Client: My target is the phosphocarrier protein NPr from Klebsiella oxytoca: MTVKQTVEISNKLGMHARPAMKLFELMQNYDAEVLLRNDEGTVAEANSVIALLMLDSAKGRQIEIEANGPQEVEALAAVIALFNAGFDED
My starting design is an antibody Fv: VH: EVQLVESGGGLVQPGGSLRLSCAASGFTFSEYHMNWVRQAPGKGLEWVGEIRSKENKYTTHYAESVKGRFTISRDDSKNSLYLQMNSLKTEDTAVYYCARRGYDESGNIFFDGGFDPWGQGTTVTVSS VL: DIVMTQTPLSLSVTPGQPASISCKSSQSLLLPIGINFLNWVLQKPGQSPQRLIYEASNRDSGVPDRFSGSGSGTDFTLKISRVEAEDVGVYYCMQVVRLYTFGQGTKLEIK

The predicted pose of the binder on its target:
Amino acid sequence: MTVKQTVEISNKLGMHARPAMKLFELMQNYDAEVLLRNDEGTVAEANSVIALLMLDSAKGRQIEIEANGPQEVEALAAVIALFNAGFDED
Amino acid sequence: EVQLVESGGGLVQPGGSLRLSCAASGFTFSEYHMNWVRQAPGKGLEWVGEIRSKENKYTTHYAESVKGRFTISRDDSKNSLYLQMNSLKTEDTAVYYCARRGYDESGNIFFDGGFDPWGQGTTVTVSS
Amino acid sequence: DIVMTQTPLSLSVTPGQPASISCKSSQSLLLPIGINFLNWVLQKPGQSPQRLIYEASNRDSGVPDRFSGSGSGTDFTLKISRVEAEDVGVYYCMQVVRLYTFGQGTKLEIK
Repeated sequence: MTVKQTVEISNKLGMHARPAMKLFELMQNYDAEVLLRNDEGTVAEANSVIALLMLDSAKGRQIEIEANGPQEVEALAAVIALFNAGFDED
Repeated sequence: EVQLVESGGGLVQPGGSLRLSCAASGFTFSEYHMNWVRQAPGKGLEWVGEIRSKENKYTTHYAESVKGRFTISRDDSKNSLYLQMNSLKTEDTAVYYCARRGYDESGNIFFDGGFDPWGQGTTVTVSS
Repeated sequence: DIVMTQTPLSLSVTPGQPASISCKSSQSLLLPIGINFLNWVLQKPGQSPQRLIYEASNRDSGVPDRFSGSGSGTDFTLKISRVEAEDVGVYYCMQVVRLYTFGQGTKLEIK
């Protein structure tokens, strides 16, 4: 069973370049693969800004986050916290 | 009813090899990460390694003390976990437990992370 | 690696008296979601280990309420309010944040 959690996008502008860059930068701290899936089934590696932008997800949309690796627990918790903080926007 | 039963322990000389097995029952084995933990005589518990579930592509992680010498594998069709131990040293003498990684079933986050259940253990003795 | 340090390593307690075991981690086990990823494990004499407490303070199914876990970050405590003969064994703390590491164990005996 993969560690995973669903979060809601809470920042006004949704998943645009700044949140995508924050996620990419956050992932550099963890030895884990993190995947984001939108409610349309599009999957993005958190380590790819371009893939994150292609999620094309607005405020209020649901994102499933899953993590795999030695630091999967730490990585998943950090990503959840970043979503819950609205990417420090607004 | 969930059970883990280890086997394959025995006496082996330093530099030798040994293969341990763990037979699982009472749960969907392919869905769970599986672990080996050992306990040297009169000592505490030491994590040896983990093999991830099928969904996580069977990736493995090892304690530094055994990396390069031990290999964890599994056969989901046989509900079996294996530990291949090569280049054995006297400090590898221990009881070896298999353990299932536990998960929280409440649904939002699976951060339980502990081990439940544990097997009964099998004894490996590395001695000249 | 996250190093787990237990004190004391051995504890002898009169039945009916309390017991307290400390566990310290080399790094915080409190993650940004507000949860501490610390387990307590009991190994009774001649038995396999069994999970006792998860997430620092939640008792596993069937664990008596005389057992309580507390603490946060790097400092954790397991308390037994009134020790009984069946509580003898070795208690381990275990971090589950980055793979797995056990403390050295605390042997609890009845005197």
How does it sit on the target?

Consultant: Every structure and binding outcome here is a computed prediction, not a measurement. Numbering is sequential along each chain, with H: and L: marking the antibody's heavy and light chains; unprefixed residues belong to NPr.

The heavy chain makes most of the polar contacts. H:Glu31 and H:Tyr103 hydrogen-bond to the Met1 backbone, H:Arg52 and H:Asn56 meet Asn68, and H:Arg52 and H:Arg101 form salt bridges with Glu72. The light chain covers loop residues Pro70 and Gln71 and the helix face from Val73 to Ile80, mostly with nonpolar side chains, while L:Arg98 pairs with Glu74.

Client: Would you keep the H:E31R + H:E55S + H:R101T candidate or drop it?

Consultant: Drop it; predicted binding suffers badly. Originally, H:Glu31 bonds to Met1, H:Glu55 grazes the N-terminus, and H:Arg101 pairs with Glu72. The candidate has no reliable pose, so I cannot describe new contacts or blame any one of these charge changes.

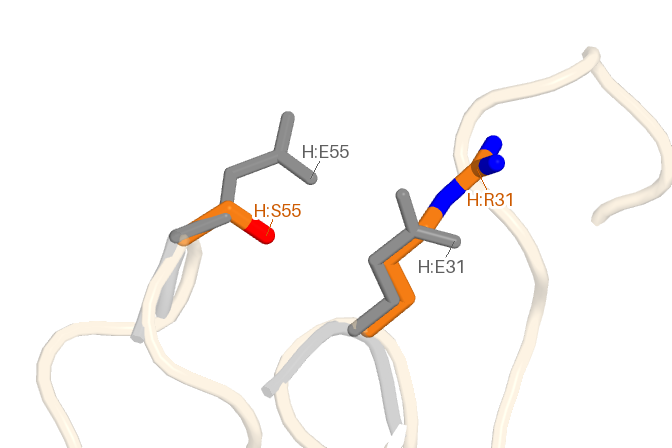
H:E55S and H:E31R, with the old binder overlaid on the new pose; old side chains are gray, new ones orange and target residues blue, though none is close enough to appear here. Each close-up shows one of several predicted models, with close polar atoms joined by dashes; the discussion ignores those that don't recur across predictions.

Client: What is the expected binding outcome of H:N56H?

Consultant: Greatly diminished binding is expected. In CDR-H2, H:Asn56 hydrogen-bonds to Thr2 and rests against Asn68. Histidine yields no dependable pose, perhaps because its ring cannot fit where the compact amide does.

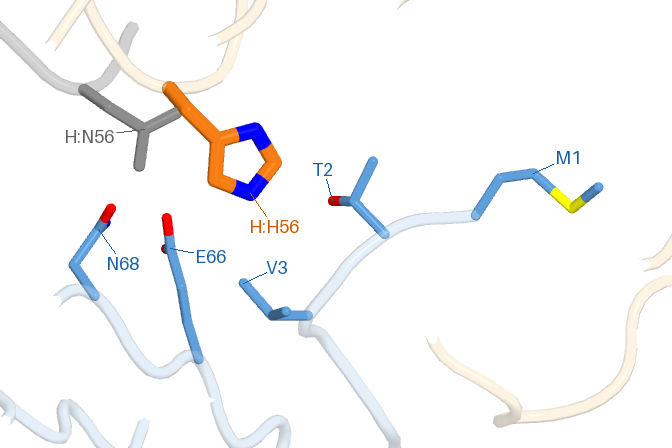
H:N56H beside target Met1, Thr2, Val3, Glu66 and Asn68.

Client: H:I109L: keep or toss, binding-wise?

Consultant: Either; predicted binding is about the same, so isoleucine stays. In CDR-H3, H:Ile109 only brushes Lys4 and Gln5. Leucine settles against Gln5, and H:Asn108 gains hydrogen bonds to Gln5 and the Thr6 backbone, without evident benefit.

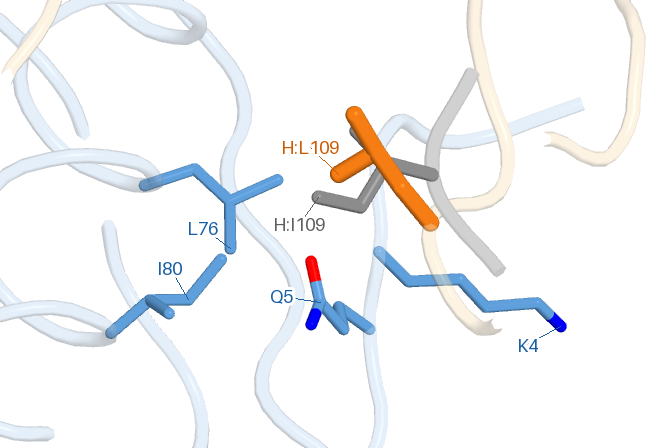
H:I109L with target Lys4, Gln5, Leu76 and Ile80.

Client: Gain, loss or no change from H:R101K?

Consultant: No real change is predicted, and arginine stays. Lysine keeps the charge in CDR-H3 but loses the Glu72 salt bridge and merely grazes Thr2. The pose shifts, and new hydrogen bonds from H:His33 and H:Glu55 to the N-terminus may offset those lost by H:Glu31, H:Arg52 and H:Asn56.

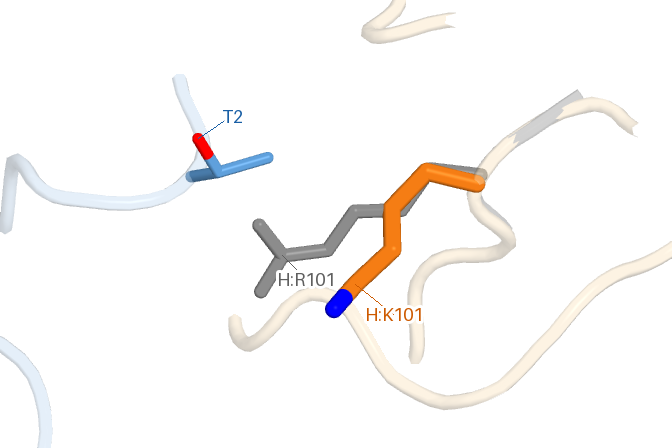
H:R101K near target Thr2, with the old binder overlaid on the new pose.

Client: In your view, is L:L99G a gain or a loss for binding?

Consultant: A large predicted loss. L:Leu99 in CDR-L3 lies against Pro70, and with glycine no trustworthy pose emerges. Glycine removes the nonpolar cover for the proline ring and may also loosen the loop.

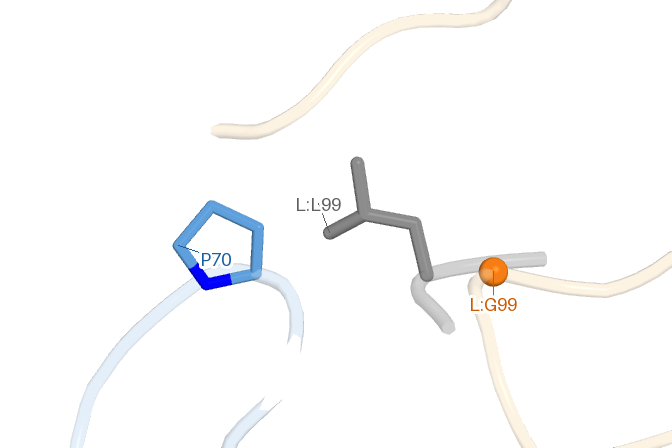
L:L99G beside target Pro70.

Client: Would you keep H:Y103I or drop it?

Consultant: Either way; modelled binding hardly shifts, so tyrosine stays. Isoleucine at this CDR-H3 position still touches Met1 but cannot make tyrosine's hydrogen bond to its backbone. Elsewhere, H:Glu55 gains a salt bridge with Lys4 while H:Arg101 loses its own with Glu72, possibly an even trade.

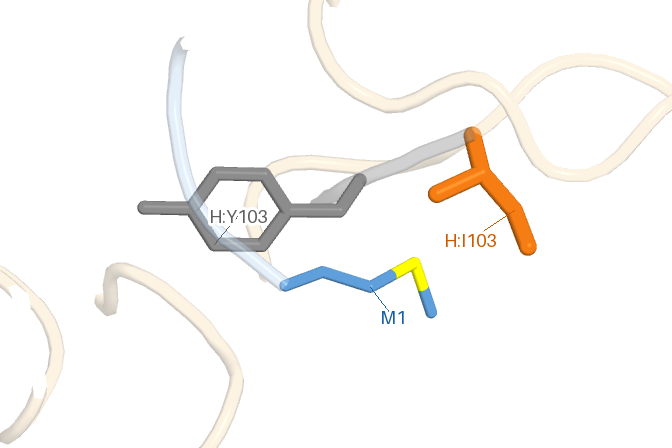
H:Y103I beside target Met1.

Client: What is the expected outcome of H:E31D + H:I109Y + H:F111Y?

Consultant: Improved binding is predicted, making this the best design so far. H:Asp31 keeps the Met1 hydrogen bond, which needs only backbone atoms. H:Tyr109 leans on Gln5, which isoleucine only brushed. H:Tyr111 gives up phenylalanine's contacts with Val73 and Leu76, while neighboring H:Phe110 reaches Val3. No single substitution can take the credit, and all three carry forward.

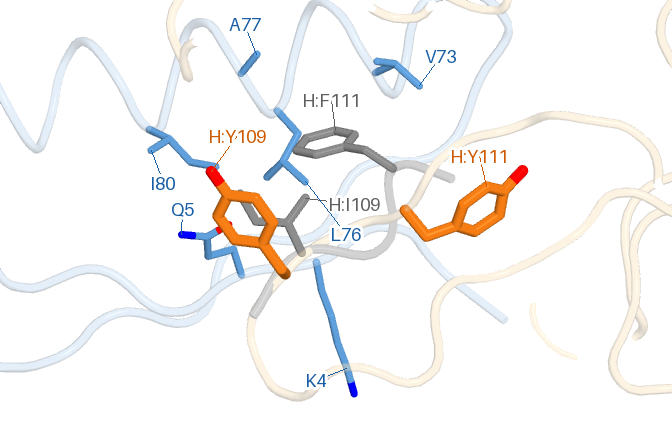
H:I109Y and H:F111Y with target residues including Lys4, Gln5, Val73 and Leu76.

Client: L:P32F: keep or toss?

Consultant: Toss; predicted binding probably worsens. In CDR-L1, proline skims Ala77, Ala78 and Ala81. Phenylalanine presses on Ala77 and Ile80, but L:Leu31 loses Glu74, L:Ile33 loses Ala77, and the H:Arg101 salt bridge goes. The bulky ring may displace well-seated neighbors.

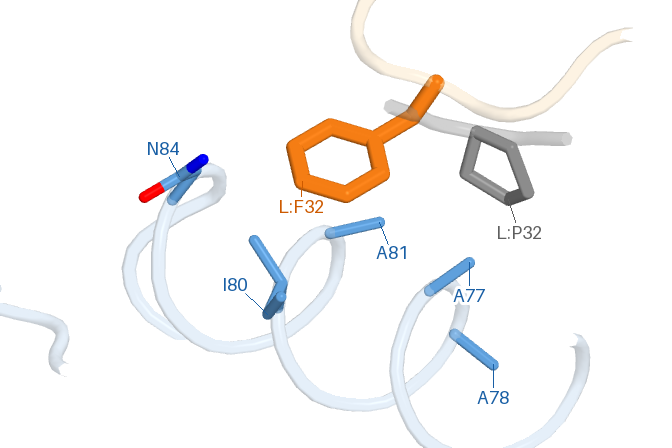
L:P32F with target Ala77, Ala78, Ile80, Ala81 and Asn84.

Client: Gain, loss or no change from L:V97Y?

Consultant: A predicted loss. Valine in CDR-L3 touches Glu74, and tyrosine adds Val73. However, L:Leu31 and L:Ile33 lose the same helix contacts again, and H:Phe110 leaves Val3. This suggests little spare room between the light chain and the helix.

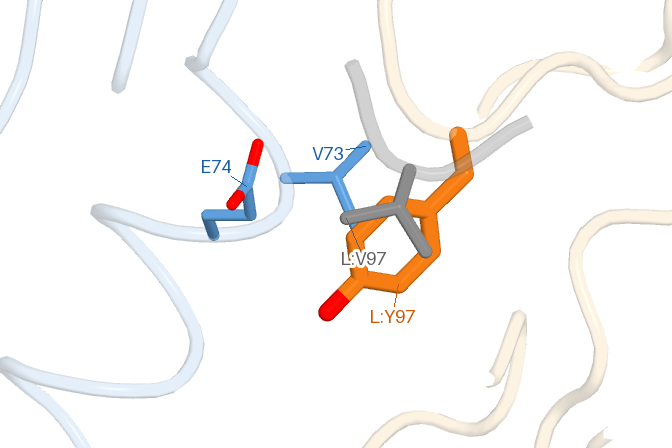
L:V97Y beside target Val73 and Glu74.

Client: Do you see H:S106T as a gain or a loss?

Consultant: A predicted gain, and it joins the best design so far. Neither serine nor threonine at this CDR-H3 position holds a steady contact with NPr, so the contacts do not explain it. Threonine's branched side chain might restrain the loop.

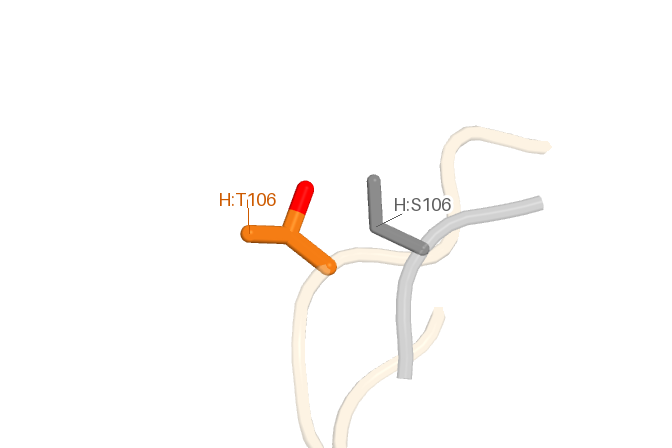
H:S106T, with no target residue close enough to draw.

Client: Would you keep H:E55Y + H:Y109T or drop it?

Consultant: Drop it; computed binding suffers severely. In the best design so far, H:Glu55 sits near the like-charged Glu66, and H:Tyr109 now has no lasting target contact. Removing a repulsion sounds helpful, but the candidate has no reliable pose, and the two effects cannot be separated.

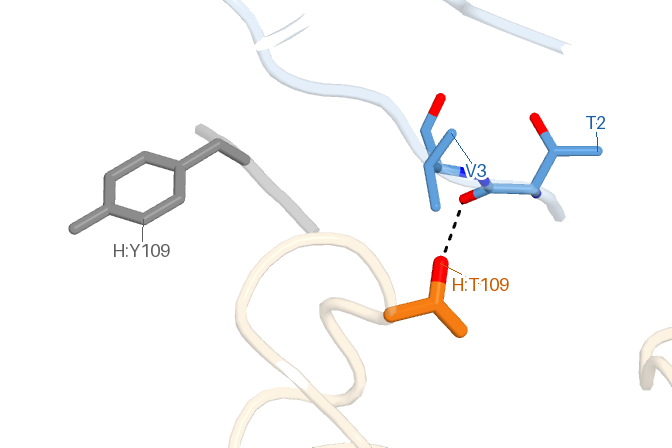
H:Y109T near target Thr2 and Val3, with the old binder overlaid on the new pose.

Client: What outcome is expected from H:Y32H?

Consultant: Essentially unchanged predicted binding, so this candidate is not adopted. Either ring in CDR-H1 lies against Met1. H:Asp31 loses its backbone hydrogen bond there, while H:Asn108 gains one to the Lys4 backbone.

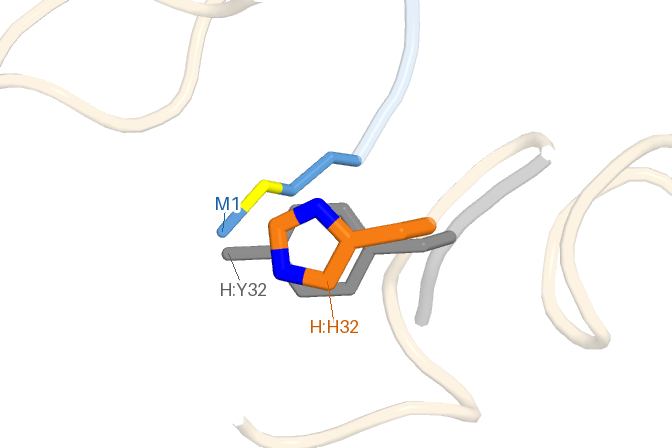
H:Y32H beside target Met1.

Client: H:R52Y: keep or toss?

Consultant: Either; predicted binding is about level, and arginine stays. In CDR-H2, arginine hydrogen-bonds to Asn68 and the Gly69 backbone and pairs with Glu72. Tyrosine keeps the Gly69 bond and hydrogen-bonds to Glu72, suggesting that a neutral donor can serve here too.

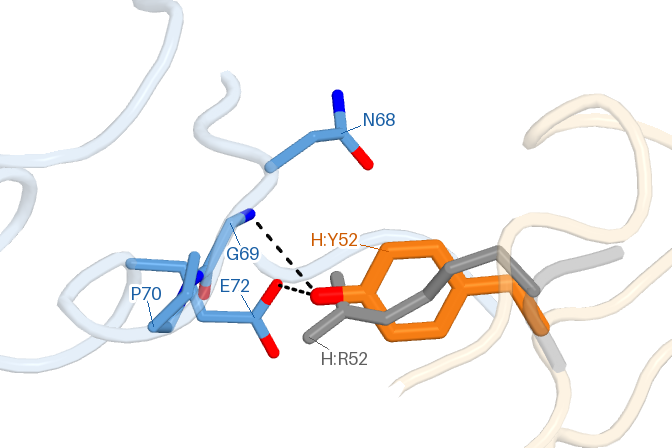
H:R52Y with target Asn68, Gly69, Pro70 and Glu72.

Client: Gain, loss or no change from H:Y32H + H:G114T?

Consultant: A modelled gain, and both carry forward. H:His32 touches Met1 more lightly than tyrosine did, and H:Tyr111 picks up Val3. H:Thr114 in CDR-H3, like the glycine before it, makes no steady target contact. Since H:Y32H alone is neutral, threonine seems to matter, by itself or with histidine, perhaps by shaping the loop.

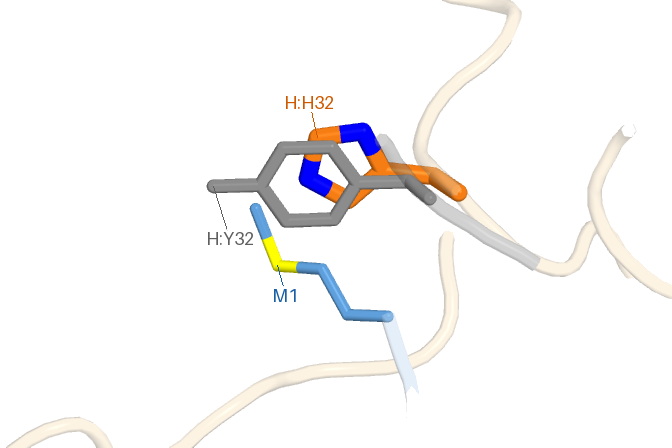
H:Y32H from this pair, beside target Met1.

Client: Is the reversion H:Y109I a gain or a loss, in your view?

Consultant: A predicted loss. Tyrosine now rests on Lys4, whereas isoleucine contacts Gln5, Leu76 and Ile80 and bonds to Gln5 through its backbone. Meanwhile H:Arg52 loses its hydrogen bond to Gly69, and H:Asn56 loses one to Asn68. Richer local packing may come at the expense of CDR-H2.

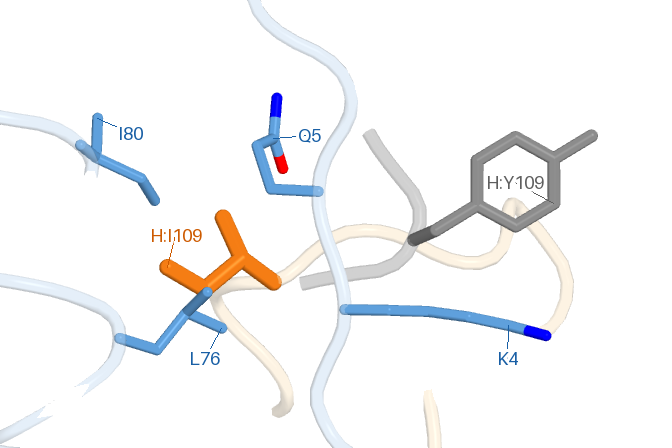
H:Y109I with target Lys4, Gln5, Leu76 and Ile80, the old binder overlaid on the new pose.

Client: Would you keep H:R101Y + H:Y109W + H:F110E or drop it?

Consultant: Drop it; predicted binding falls sharply. Beforehand, H:Arg101 pairs with Glu72, H:Tyr109 touches Lys4, and H:Phe110 covers Leu76 and Ile80. Afterward there is no credible pose. Glutamate should suit that hydrophobic patch poorly, but any of the three could be responsible.

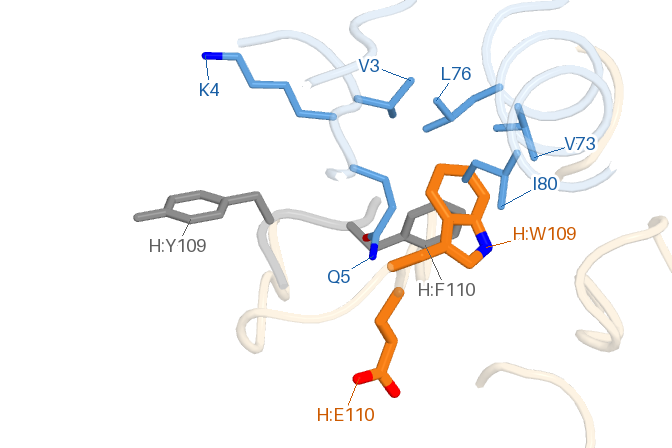
H:Y109W and H:F110E near target residues including Lys4, Leu76 and Ile80, with the old binder overlaid on the new pose.

Client: What is the expected binding outcome of H:G113L?

Consultant: Improved binding is expected, and this becomes the best design so far. Glycine makes no stable contact, while leucine reaches from CDR-H3 to Val73. That nonpolar pairing plausibly outweighs the contact H:Tyr111 loses with Val3.

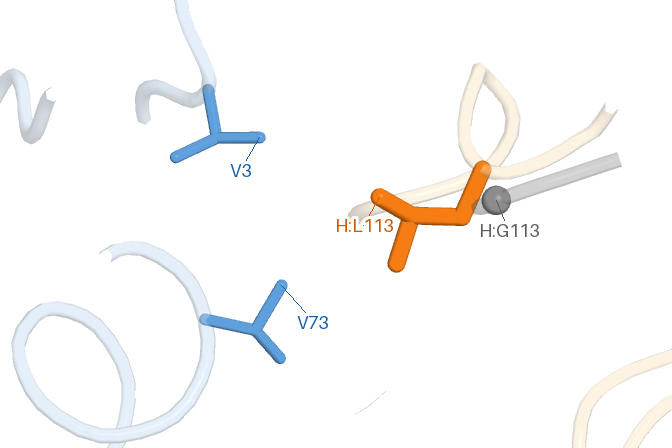
H:G113L with target Val3 and Val73.

Client: H:Y103I + H:L113V: keep or toss?

Consultant: Toss; modelled binding worsens greatly. H:Tyr103 lies on Met1 and H:Leu113 on Val73, but neither replacement stays in touch with NPr. H:Y103I is neutral in the starting design, which hints that valine is too short, though the background differs and both may contribute.

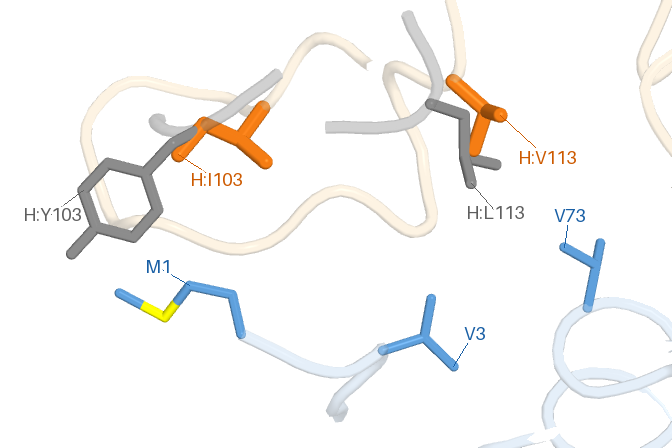
H:L113V and H:Y103I with target Met1, Val3 and Val73.

Client: Gain, loss or no change from H:F110L?

Consultant: A predicted loss. Phenylalanine spans Val73, Leu76 and Ile80, while leucine keeps the first two and misses Ile80. The patch seems to reward reach as well as hydrophobicity.

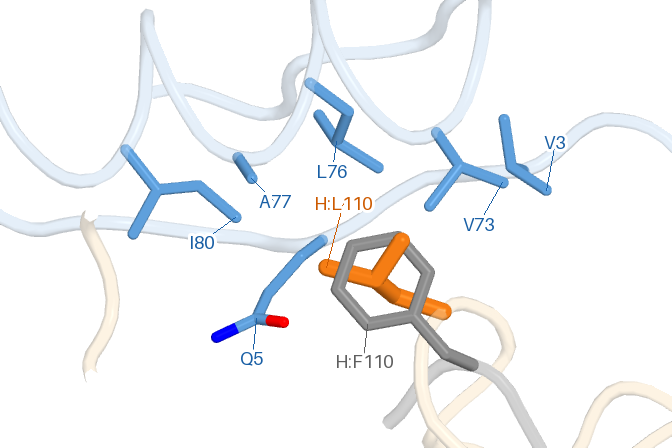
H:F110L with target residues including Val73, Leu76 and Ile80.

Client: Which design is best overall?

Consultant: The one carrying H:E31D + H:Y32H + H:S106T + H:I109Y + H:F111Y + H:G113L + H:G114T, with the light chain unchanged. Its predicted binding is far better than the starting design's, with moderate confidence in the modelled interface.
Its sequence is: VH: EVQLVESGGGLVQPGGSLRLSCAASGFTFSDHHMNWVRQAPGKGLEWVGEIRSKENKYTTHYAESVKGRFTISRDDSKNSLYLQMNSLKTEDTAVYYCARRGYDETGNYFYDLTFDPWGQGTTVTVSS VL: DIVMTQTPLSLSVTPGQPASISCKSSQSLLLPIGINFLNWVLQKPGQSPQRLIYEASNRDSGVPDRFSGSGSGTDFTLKISRVEAEDVGVYYCMQVVRLYTFGQGTKLEIK

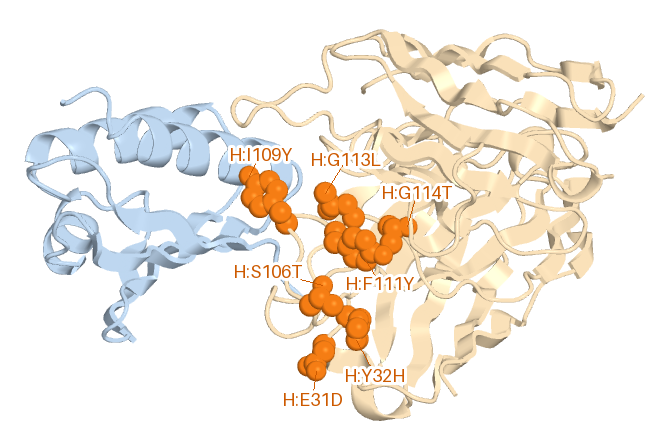
The final complex, with NPr pale blue, the antibody pale orange and side chains that differ from the start as orange spheres.

Client: What does this target want from a binder?

Consultant: The predictions favor nonpolar cover along the helix: an aromatic H:Phe110 across Val73, Leu76 and Ile80, H:Leu113 and L:Phe37 on Val73, and L:Leu31 and L:Ile33 around Ala77. Beside these, they favor L:Leu99 on Pro70 and a small amide, H:Asn56, at Asn68.

H:Arg52 and H:Arg101 meet Glu72, and L:Arg98 meets Glu74, although either Glu72 salt bridge can be traded for other contacts. Met1 takes a backbone bond from H:Asp31 and ring contacts from H:His32 and H:Tyr103. H:Thr106, H:Tyr109 and H:Thr114 also appear helpful, possibly through loop shape.

The predictions argue against shrinking L:Leu99 or H:Phe110, replacing H:Asn56 with histidine, or putting large aromatics at L:Val97 and probably L:Pro32. They favor added packing that leaves the existing light-chain and CDR-H2 contacts in place.